# Antibody side chains at the surface of a CENP-V/GFA domain

This site asks a binder to cover exposed hydrophobic side chains while accommodating the acids and bases around them. Burying nonpolar surface is generally favorable, but burying a charge without a partner is costly. The target is a CENP-V/GFA domain-containing protein from Eurotiomycetidae, and the binder is an antibody Fv. All structures and binding effects described here are predicted by computation, not measured in a laboratory.

Target: MSFKGICNCGNIQVSLDQQPEVTLICHCRNCTKAGGGPFSINYAVEDSTANINDPHASLKIYEDANTDSGNRIQRQFCGNCGSPILSKSPKYPRMSIFKAMLFEELSPPSMEVFTGSRVGFLEPIEGAEQG

Starting Fv: VH: QVQLVQSGSELKKPGASVKVSCKASEYTKSLHYINWVKQAPGQGFEWMGWIDTDTGKPTYAQGFTGRFVFSLDTSVSTAYLQISSLKAEDTATYYCANDRLFAFRYWGQGTTVTVSS VL: DVVMTQTPPSLPVNPGEPASISCRSSQSLNEFLRPLLHHWYLQKPGQSPQLLIYKARFRFSGVPDRFSGSGSGTDFTLKISWVEAEDVGVYFCSQFNGTSFTFGGGTKLEIK

Folding the sequences together gives this model.
Amino acid sequence: MSFKGICNCGNIQVSLDQQPEVTLICHCRNCTKAGGGPFSINYAVEDSTANINDPHASLKIYEDANTDSGNRIQRQFCGNCGSPILSKSPKYPRMSIFKAMLFEELSPPSMEVFTGSRVGFLEPIEGAEQG
Amino acid sequence: QVQLVQSGSELKKPGASVKVSCKASEYTKSLHYINWVKQAPGQGFEWMGWIDTDTGKPTYAQGFTGRFVFSLDTSVSTAYLQISSLKAEDTATYYCANDRLFAFRYWGQGTTVTVSS
Amino acid sequence: DVVMTQTPPSLPVNPGEPASISCRSSQSLNEFLRPLLHHWYLQKPGQSPQLLIYKARFRFSGVPDRFSGSGSGTDFTLKISWVEAEDVGVYFCSQFNGTSFTFGGGTKLEIK
């Protein structure tokens, strides 16, 4: 049974072989700007376990060279509705980081990163590693 | 469930070559990556690299870029490790392993290569 | 270069007793993917390695529930809540740092 996510307009559908056991939260400023929220929440998966169905060629790519990590990050999003879809890092070429809010179910976070940028009204998530 | 079956152990002299095979018993979906791992006698593991089974492109770990060649024969679902100009320090058991999210889920039984004069 | 330091290098235990093995990375694993990249293996005598724990804390298929993994940051732990004779072997941790895999030096578990 595959685990499915969809952008706001429906043009881009993502399927994963299964729901990943955990999500990862990033507090960096580029993630908060890209998604418009106080953090991003993500599923990290190997490319071979994911399928992107984009029959309208709506998927667009932005090369984000000015990140808090110092790494160049490729951000992919729906050009029709603006929904963030995934990020790729050259450091992990076999992996894709999908935006977890696209999917039916949200797994608990195992880790929060860039917590020095956490907005002041949020508390650390209990049970998640802080970094 | 995937089984990786490796070729038999070999005794070689310095300067010779060896070619270790790793055959997948069931290729229902692409394994995507086959890794090679070295275990010298009484030692831990040293990752040698992987081969992308979809493209045939090898990636070699630092220290394994010269005398070591990874290849595929997709017609028989087999990956190969070739070591040329064998040295005494190449004496080891060599494993092939399939990974998912960088966890080695399935390992071959190992092939021991002994290099002695 | 990441060094994975395992302790203890040798662990003699009586059957039925608990065991704990520690793995420490020489570098902070502050990468976004860090908890997904740490795994544990057992190499029983005369056998190839088998995966025990993946993503620091999840048991691989067929692994008894007396094995558990935990850890974060640079420190990871494998626990066996009670040791059985078939648990004898060498335990290894591993991680992927973005470009290469590194393994701990191993912990030999023996029955006293």

Numbering is sequential along each chain. Binder residues are marked VH or VL, and unmarked residues belong to the target. Each round mutates the template, the best design so far, and is compared with it.

## CDR-H3 and the VL loops

Round 1 combines VH D99Y, VH R100Q and VL F32Y, for a large predicted loss. In the template, the VH residues form salt bridges with R94 and D17, respectively, while VL F32 lies against a patch including L24, I97 and V113. The variant has no reliable pose, so the responsible change cannot be identified.

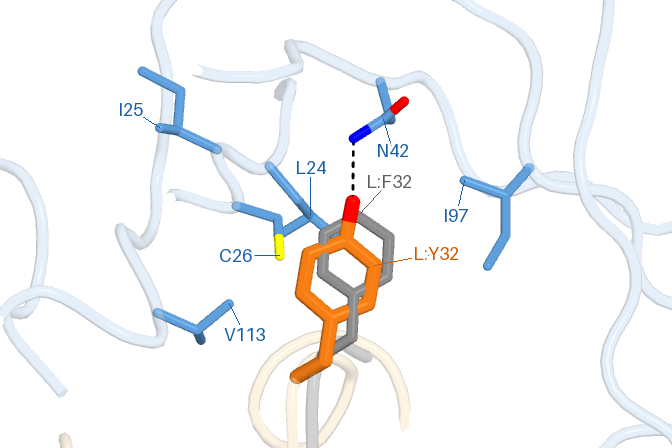
VL F32Y near L24, I97 and V113, with the old side chain gray, the new one orange and target residues blue. Throughout, dashed lines are the polar contacts of just the one model drawn; a bond that most other predictions lack is treated as absent in the text.

In round 2, VH L101S, VL R34A and VL P35L give higher predicted affinity and are carried forward. The serine gives up packing on V45, E46 and M95 and a backbone hydrogen bond to E46, and the alanine drops a salt bridge to E129. However, VL L35 reaches E129 as well as M111, and VH F102 gains contact with E46. Repacking may outweigh the lost interactions, although no single mutation can be credited.

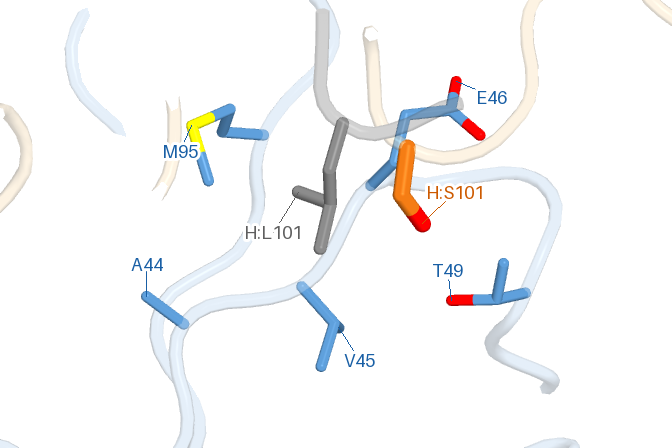
VH L101S beside V45, E46, T49 and M95.

Round 3 tests VL N97I in CDR-L3. Predicted affinity is essentially unchanged, and the template stays. The asparagine only grazes Y92 and the isoleucine has no stable contact, suggesting that added hydrophobicity finds little to cover here.

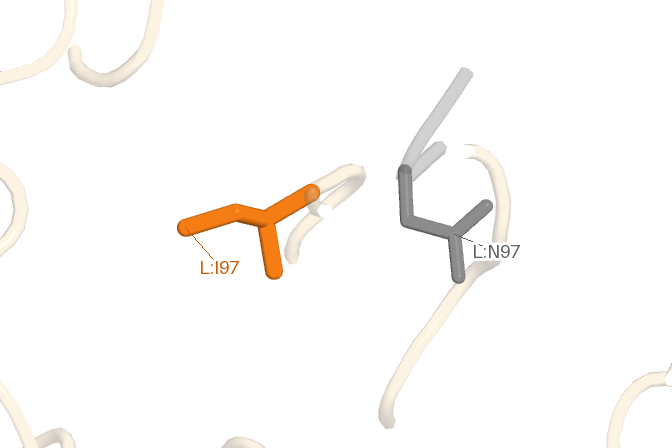
VL N97I, with no target residue close enough to draw.

## CDR-L1 and the hydrophobic strands

With VL L29I, VL F32Y and VL K55R, round 4 brings a predicted loss. VL I29 loses a faint contact with Y92, while VL R55 preserves the CDR-L2 salt bridge to E21. The pose shifts: VL Y32 leaves I97 and V113 and hydrogen-bonds to the A44 backbone, and its loop loses packing on M95. Satisfying the new hydroxyl may come at the expense of the loop's fit.

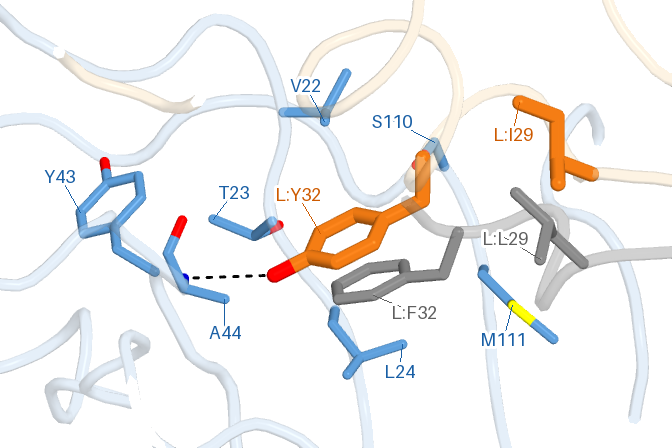
VL F32Y and VL L29I near V22, L24 and A44, with the old binder laid onto the new pose.

Round 5 introduces VH F102L, VL F32L and VL L35P, leaving predicted affinity about level and the template in place. VH L102 still covers E46, R94 and M95, and VL L32 still covers L24, I97 and V113, while the proline only brushes M111. Neither phenylalanine's aromatic ring appears essential.

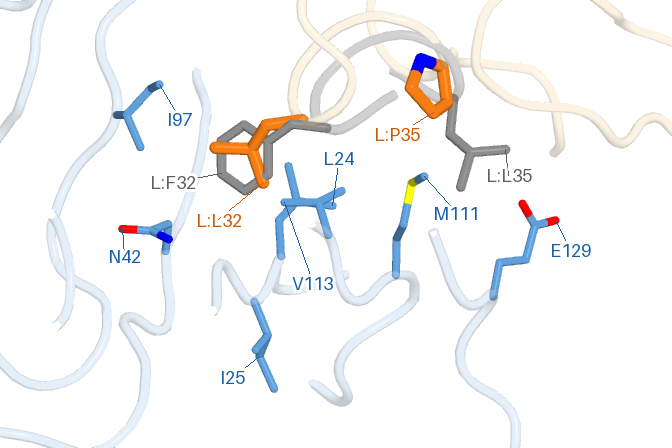
VL F32L and VL L35P near L24, I97, M111 and V113.

Predicted affinity is lower in round 6, which combines VH R100F with VL L33I, VL L35Y and VL L36V. VH F100 reaches T49 but cannot pair with D17, and the shorter VL V36 withdraws from L24 and A44. VL I33 keeps Y92 and M95, while VL Y35 spreads over V22, L24 and M111 and hydrogen-bonds to S110. These additions apparently do not offset the losses.

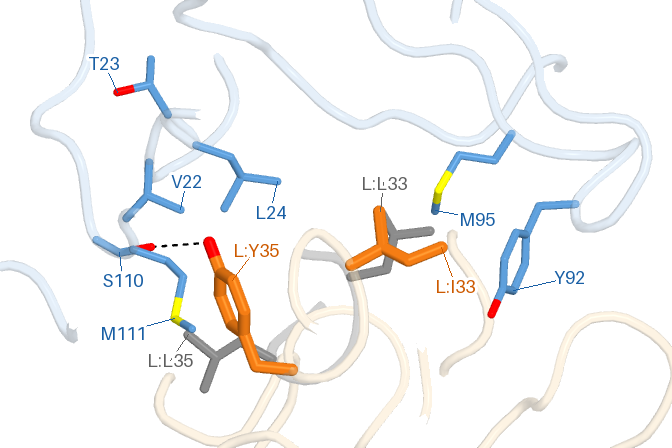
VL L35Y and VL L33I near V22, L24, Y92, M95 and M111.

## CDR-H3 and the charged residues

Round 7 makes VH R100Y alone, a predicted gain that becomes the template. The salt bridge to D17 gives way to a hydrogen bond, and the ring rests on T49. Tyrosine probably suits this position because it adds packing while still offering the acid a polar partner, which phenylalanine cannot do.

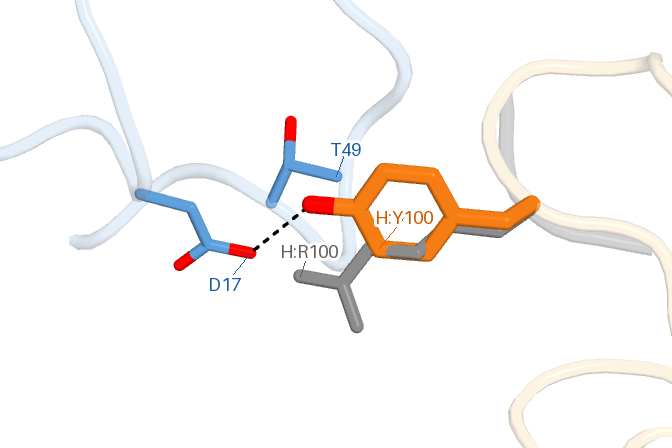
VH R100Y beside D17 and T49.

In round 8, VH F102E, VL L35G and VL L37T cause a large predicted loss. The glutamate retains only marginal contact with E46, R94 and M95, the glycine has no steady contact, and the threonine releases Y92. Stripping hydrophobic surface from both loops, while placing an acid near E46, is a plausible explanation.

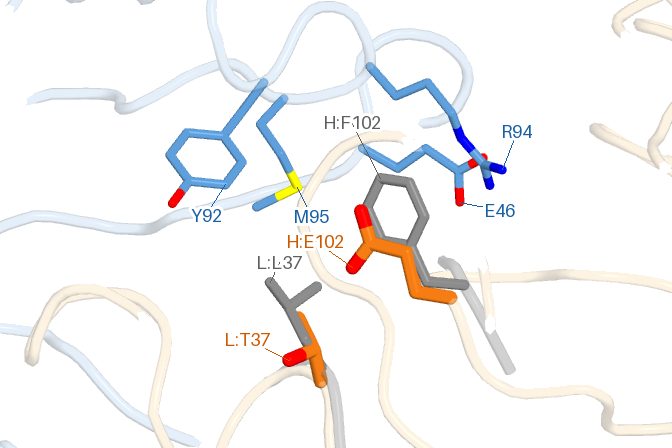
VH F102E and VL L37T near E46, Y92, R94 and M95.

Round 9 joins VH D99F, VH Y100I, VL F32Y and VL L33E, and predicted affinity is far lower. No dependable pose emerges. The mutations remove the groups that pair with R94 and D17, add a hydroxyl at the hydrophobic patch, and put a charge where leucine covers Y92 and M95. Any of these could contribute.

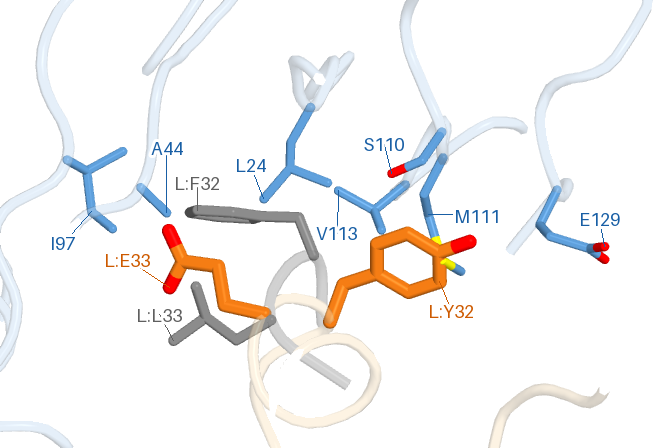
VL F32Y and VL L33E near L24, I97 and V113, with the variant laid onto the earlier design's pose.

## The K91 loop and CDR-H1

VH D54E, VL E31D and VL F32P produce a predicted gain in round 10 and enter the template. VH position 54, in CDR-H2, has no stable contact before or after. VL E31 only skims M111 and V113, whereas the shorter aspartate forms a salt bridge with K91 and hydrogen-bonds to Y92. The proline keeps V113 but gives up L24 and I97, and VH K29 now reaches D17. Proline may shape CDR-L1 to present the aspartate, but their effects are not separated.

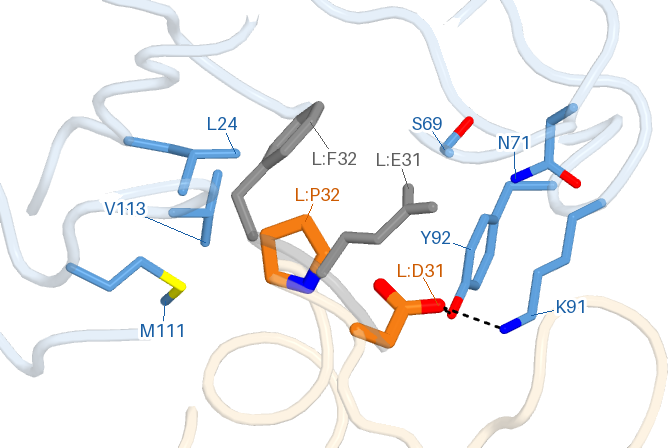
VL F32P and VL E31D near K91, Y92 and V113.

Round 11 tries VH H32R, VH S101T and VL L29D, with no clear change in predicted affinity, so none is kept. The arginine loosens contact with S48, and the threonine stays at the fringe of E46 and T49. VL D29 gains a salt bridge to K91, perhaps of limited value because that lysine already has a partner.

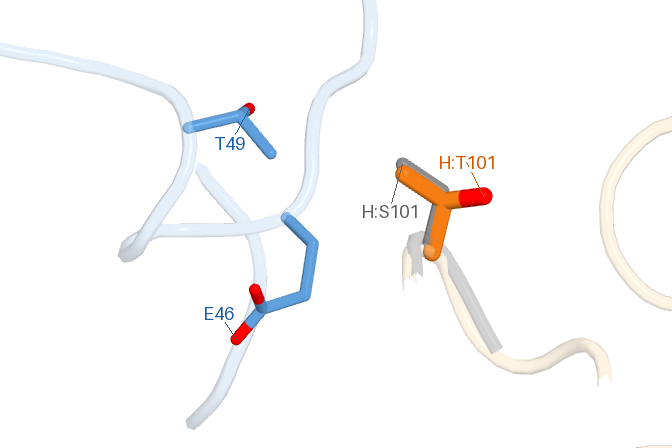
VH S101T beside E46 and T49.

VH S30R, in round 12, leaves predicted affinity about the same and is not retained. Neither side chain engages the target steadily. Neighboring VH K29 loses its salt bridge to D17, suggesting that this pair contributes little.

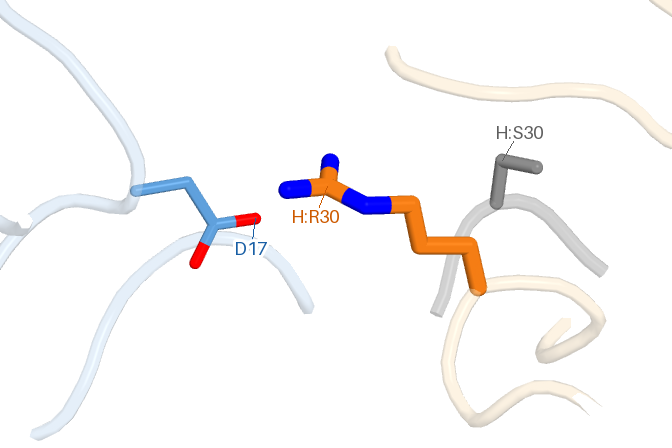
VH S30R near D17.

Round 13 makes VH Y33L, and the predicted loss is large. Tyrosine lies against R94, which leucine hardly reaches, and VH K29 also loses packing on D17. An aromatic face can stack against an arginine's flat, charged end, which probably explains why leucine is a poor substitute.

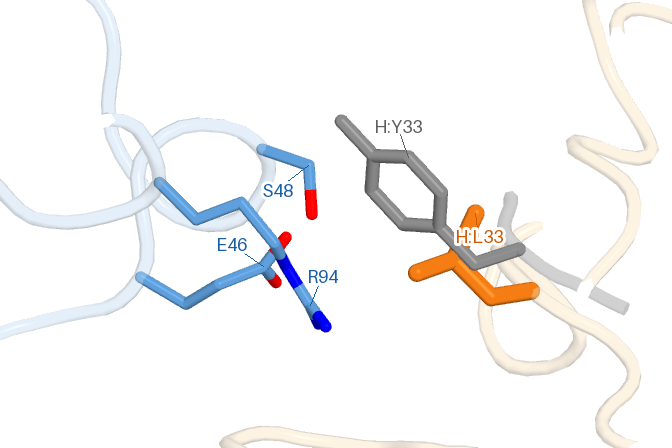
VH Y33L near E46, S48 and R94.

## The V22 surface and the R94 region

In round 14, VL L36V, VL F58G and VL T99M give much lower predicted affinity. VL positions 36 and 99 remain marginal, near V22 and K91, respectively. Glycine removes the CDR-L2 ring covering E21 and V22, and the hydrogen bond from framework VL Y54 to E21 disappears, as does the VH K29 pairing with D17. The missing ring is the likeliest cause, although it is not tested alone.

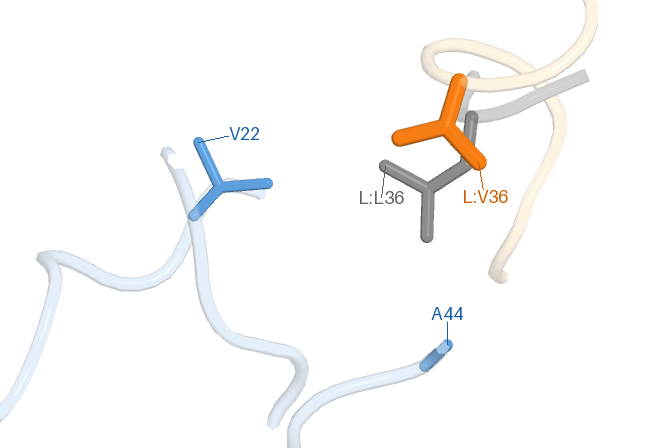
VL L36V near V22 and A44.

Round 15 tests VH D99Q, a large predicted loss. Glutamine hydrogen-bonds to E46 but abandons the salt bridge with R94, and VH K29 again releases D17. Together with the tyrosine and phenylalanine variants at VH position 99, this single mutation suggests that R94 needs a negative partner here.

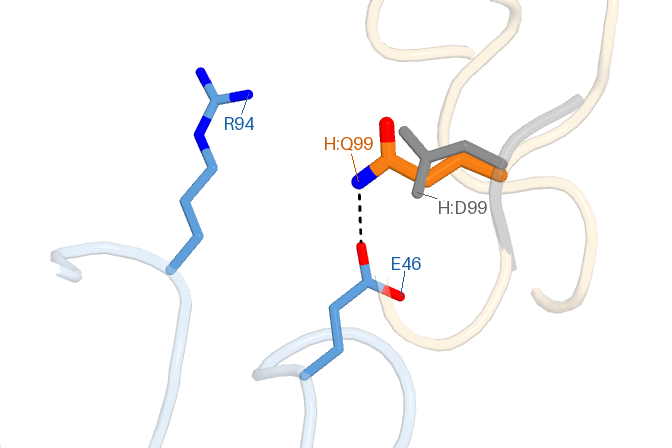
VH D99Q beside E46 and R94.

Round 16 combines VH R105I, VL L35F, VL N97H and VL S100A. Predicted affinity is higher, and all are kept. VL F35 extends the leucine's contact with M111 to V22, L24 and S110. VH I105 and VL A100 lack steady contacts, like their predecessors, and VL H97 remains peripheral to K91 and Y92. Broader hydrophobic coverage may explain the gain, but the similar reach of tyrosine in round 6 shows that it is no guarantee.

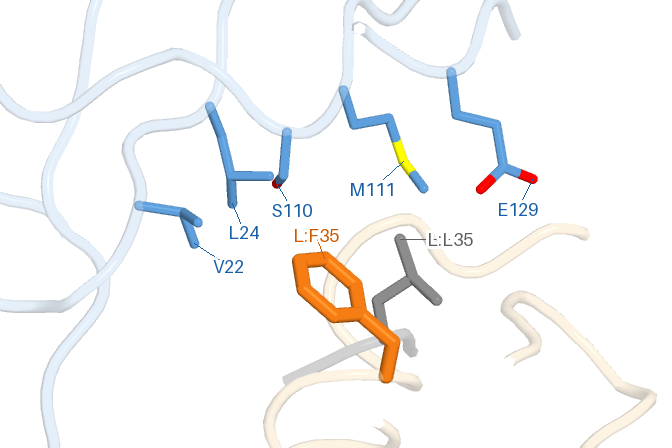
VL L35F against V22, L24, S110 and M111.

## The assembled interface

The round 16 design is the best overall, with a confidently modelled interface and much higher predicted affinity than the starting Fv.

Final Fv: VH: QVQLVQSGSELKKPGASVKVSCKASEYTKSLHYINWVKQAPGQGFEWMGWIDTETGKPTYAQGFTGRFVFSLDTSVSTAYLQISSLKAEDTATYYCANDYSFAFIYWGQGTTVTVSS VL: DVVMTQTPPSLPVNPGEPASISCRSSQSLNDPLAFLLHHWYLQKPGQSPQLLIYKARFRFSGVPDRFSGSGSGTDFTLKISWVEAEDVGVYFCSQFHGTAFTFGGGTKLEIK

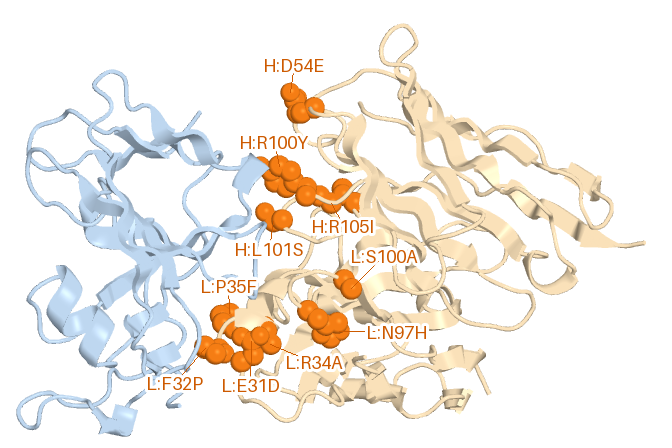
The final complex, with the target pale blue, the binder pale orange and side chains that differ from the start as orange spheres.

The predictions most clearly favor surrounding R94 with an acid at VH position 99 and an aromatic ring at VH position 33, alongside hydrophobic bulk at VH position 102. At VH position 100, they favor tyrosine, which serves both D17 and T49.

With less certainty, since these mutations come in groups, they favor VL D31 and VL P32 for engaging K91 and Y92, VL F35 over the hydrophobic strands, leucines at VL positions 33 and 37 against Y92, and VL F58 beside E21.

They disfavor neutralizing VH D99 or replacing VH Y33 with leucine. Tyrosine at VL position 32, acids at hydrophobic contacts and glycine in place of packing side chains appear only in combinations with predicted losses. Extra charge or hydrophobicity at the rim brings little predicted benefit on its own.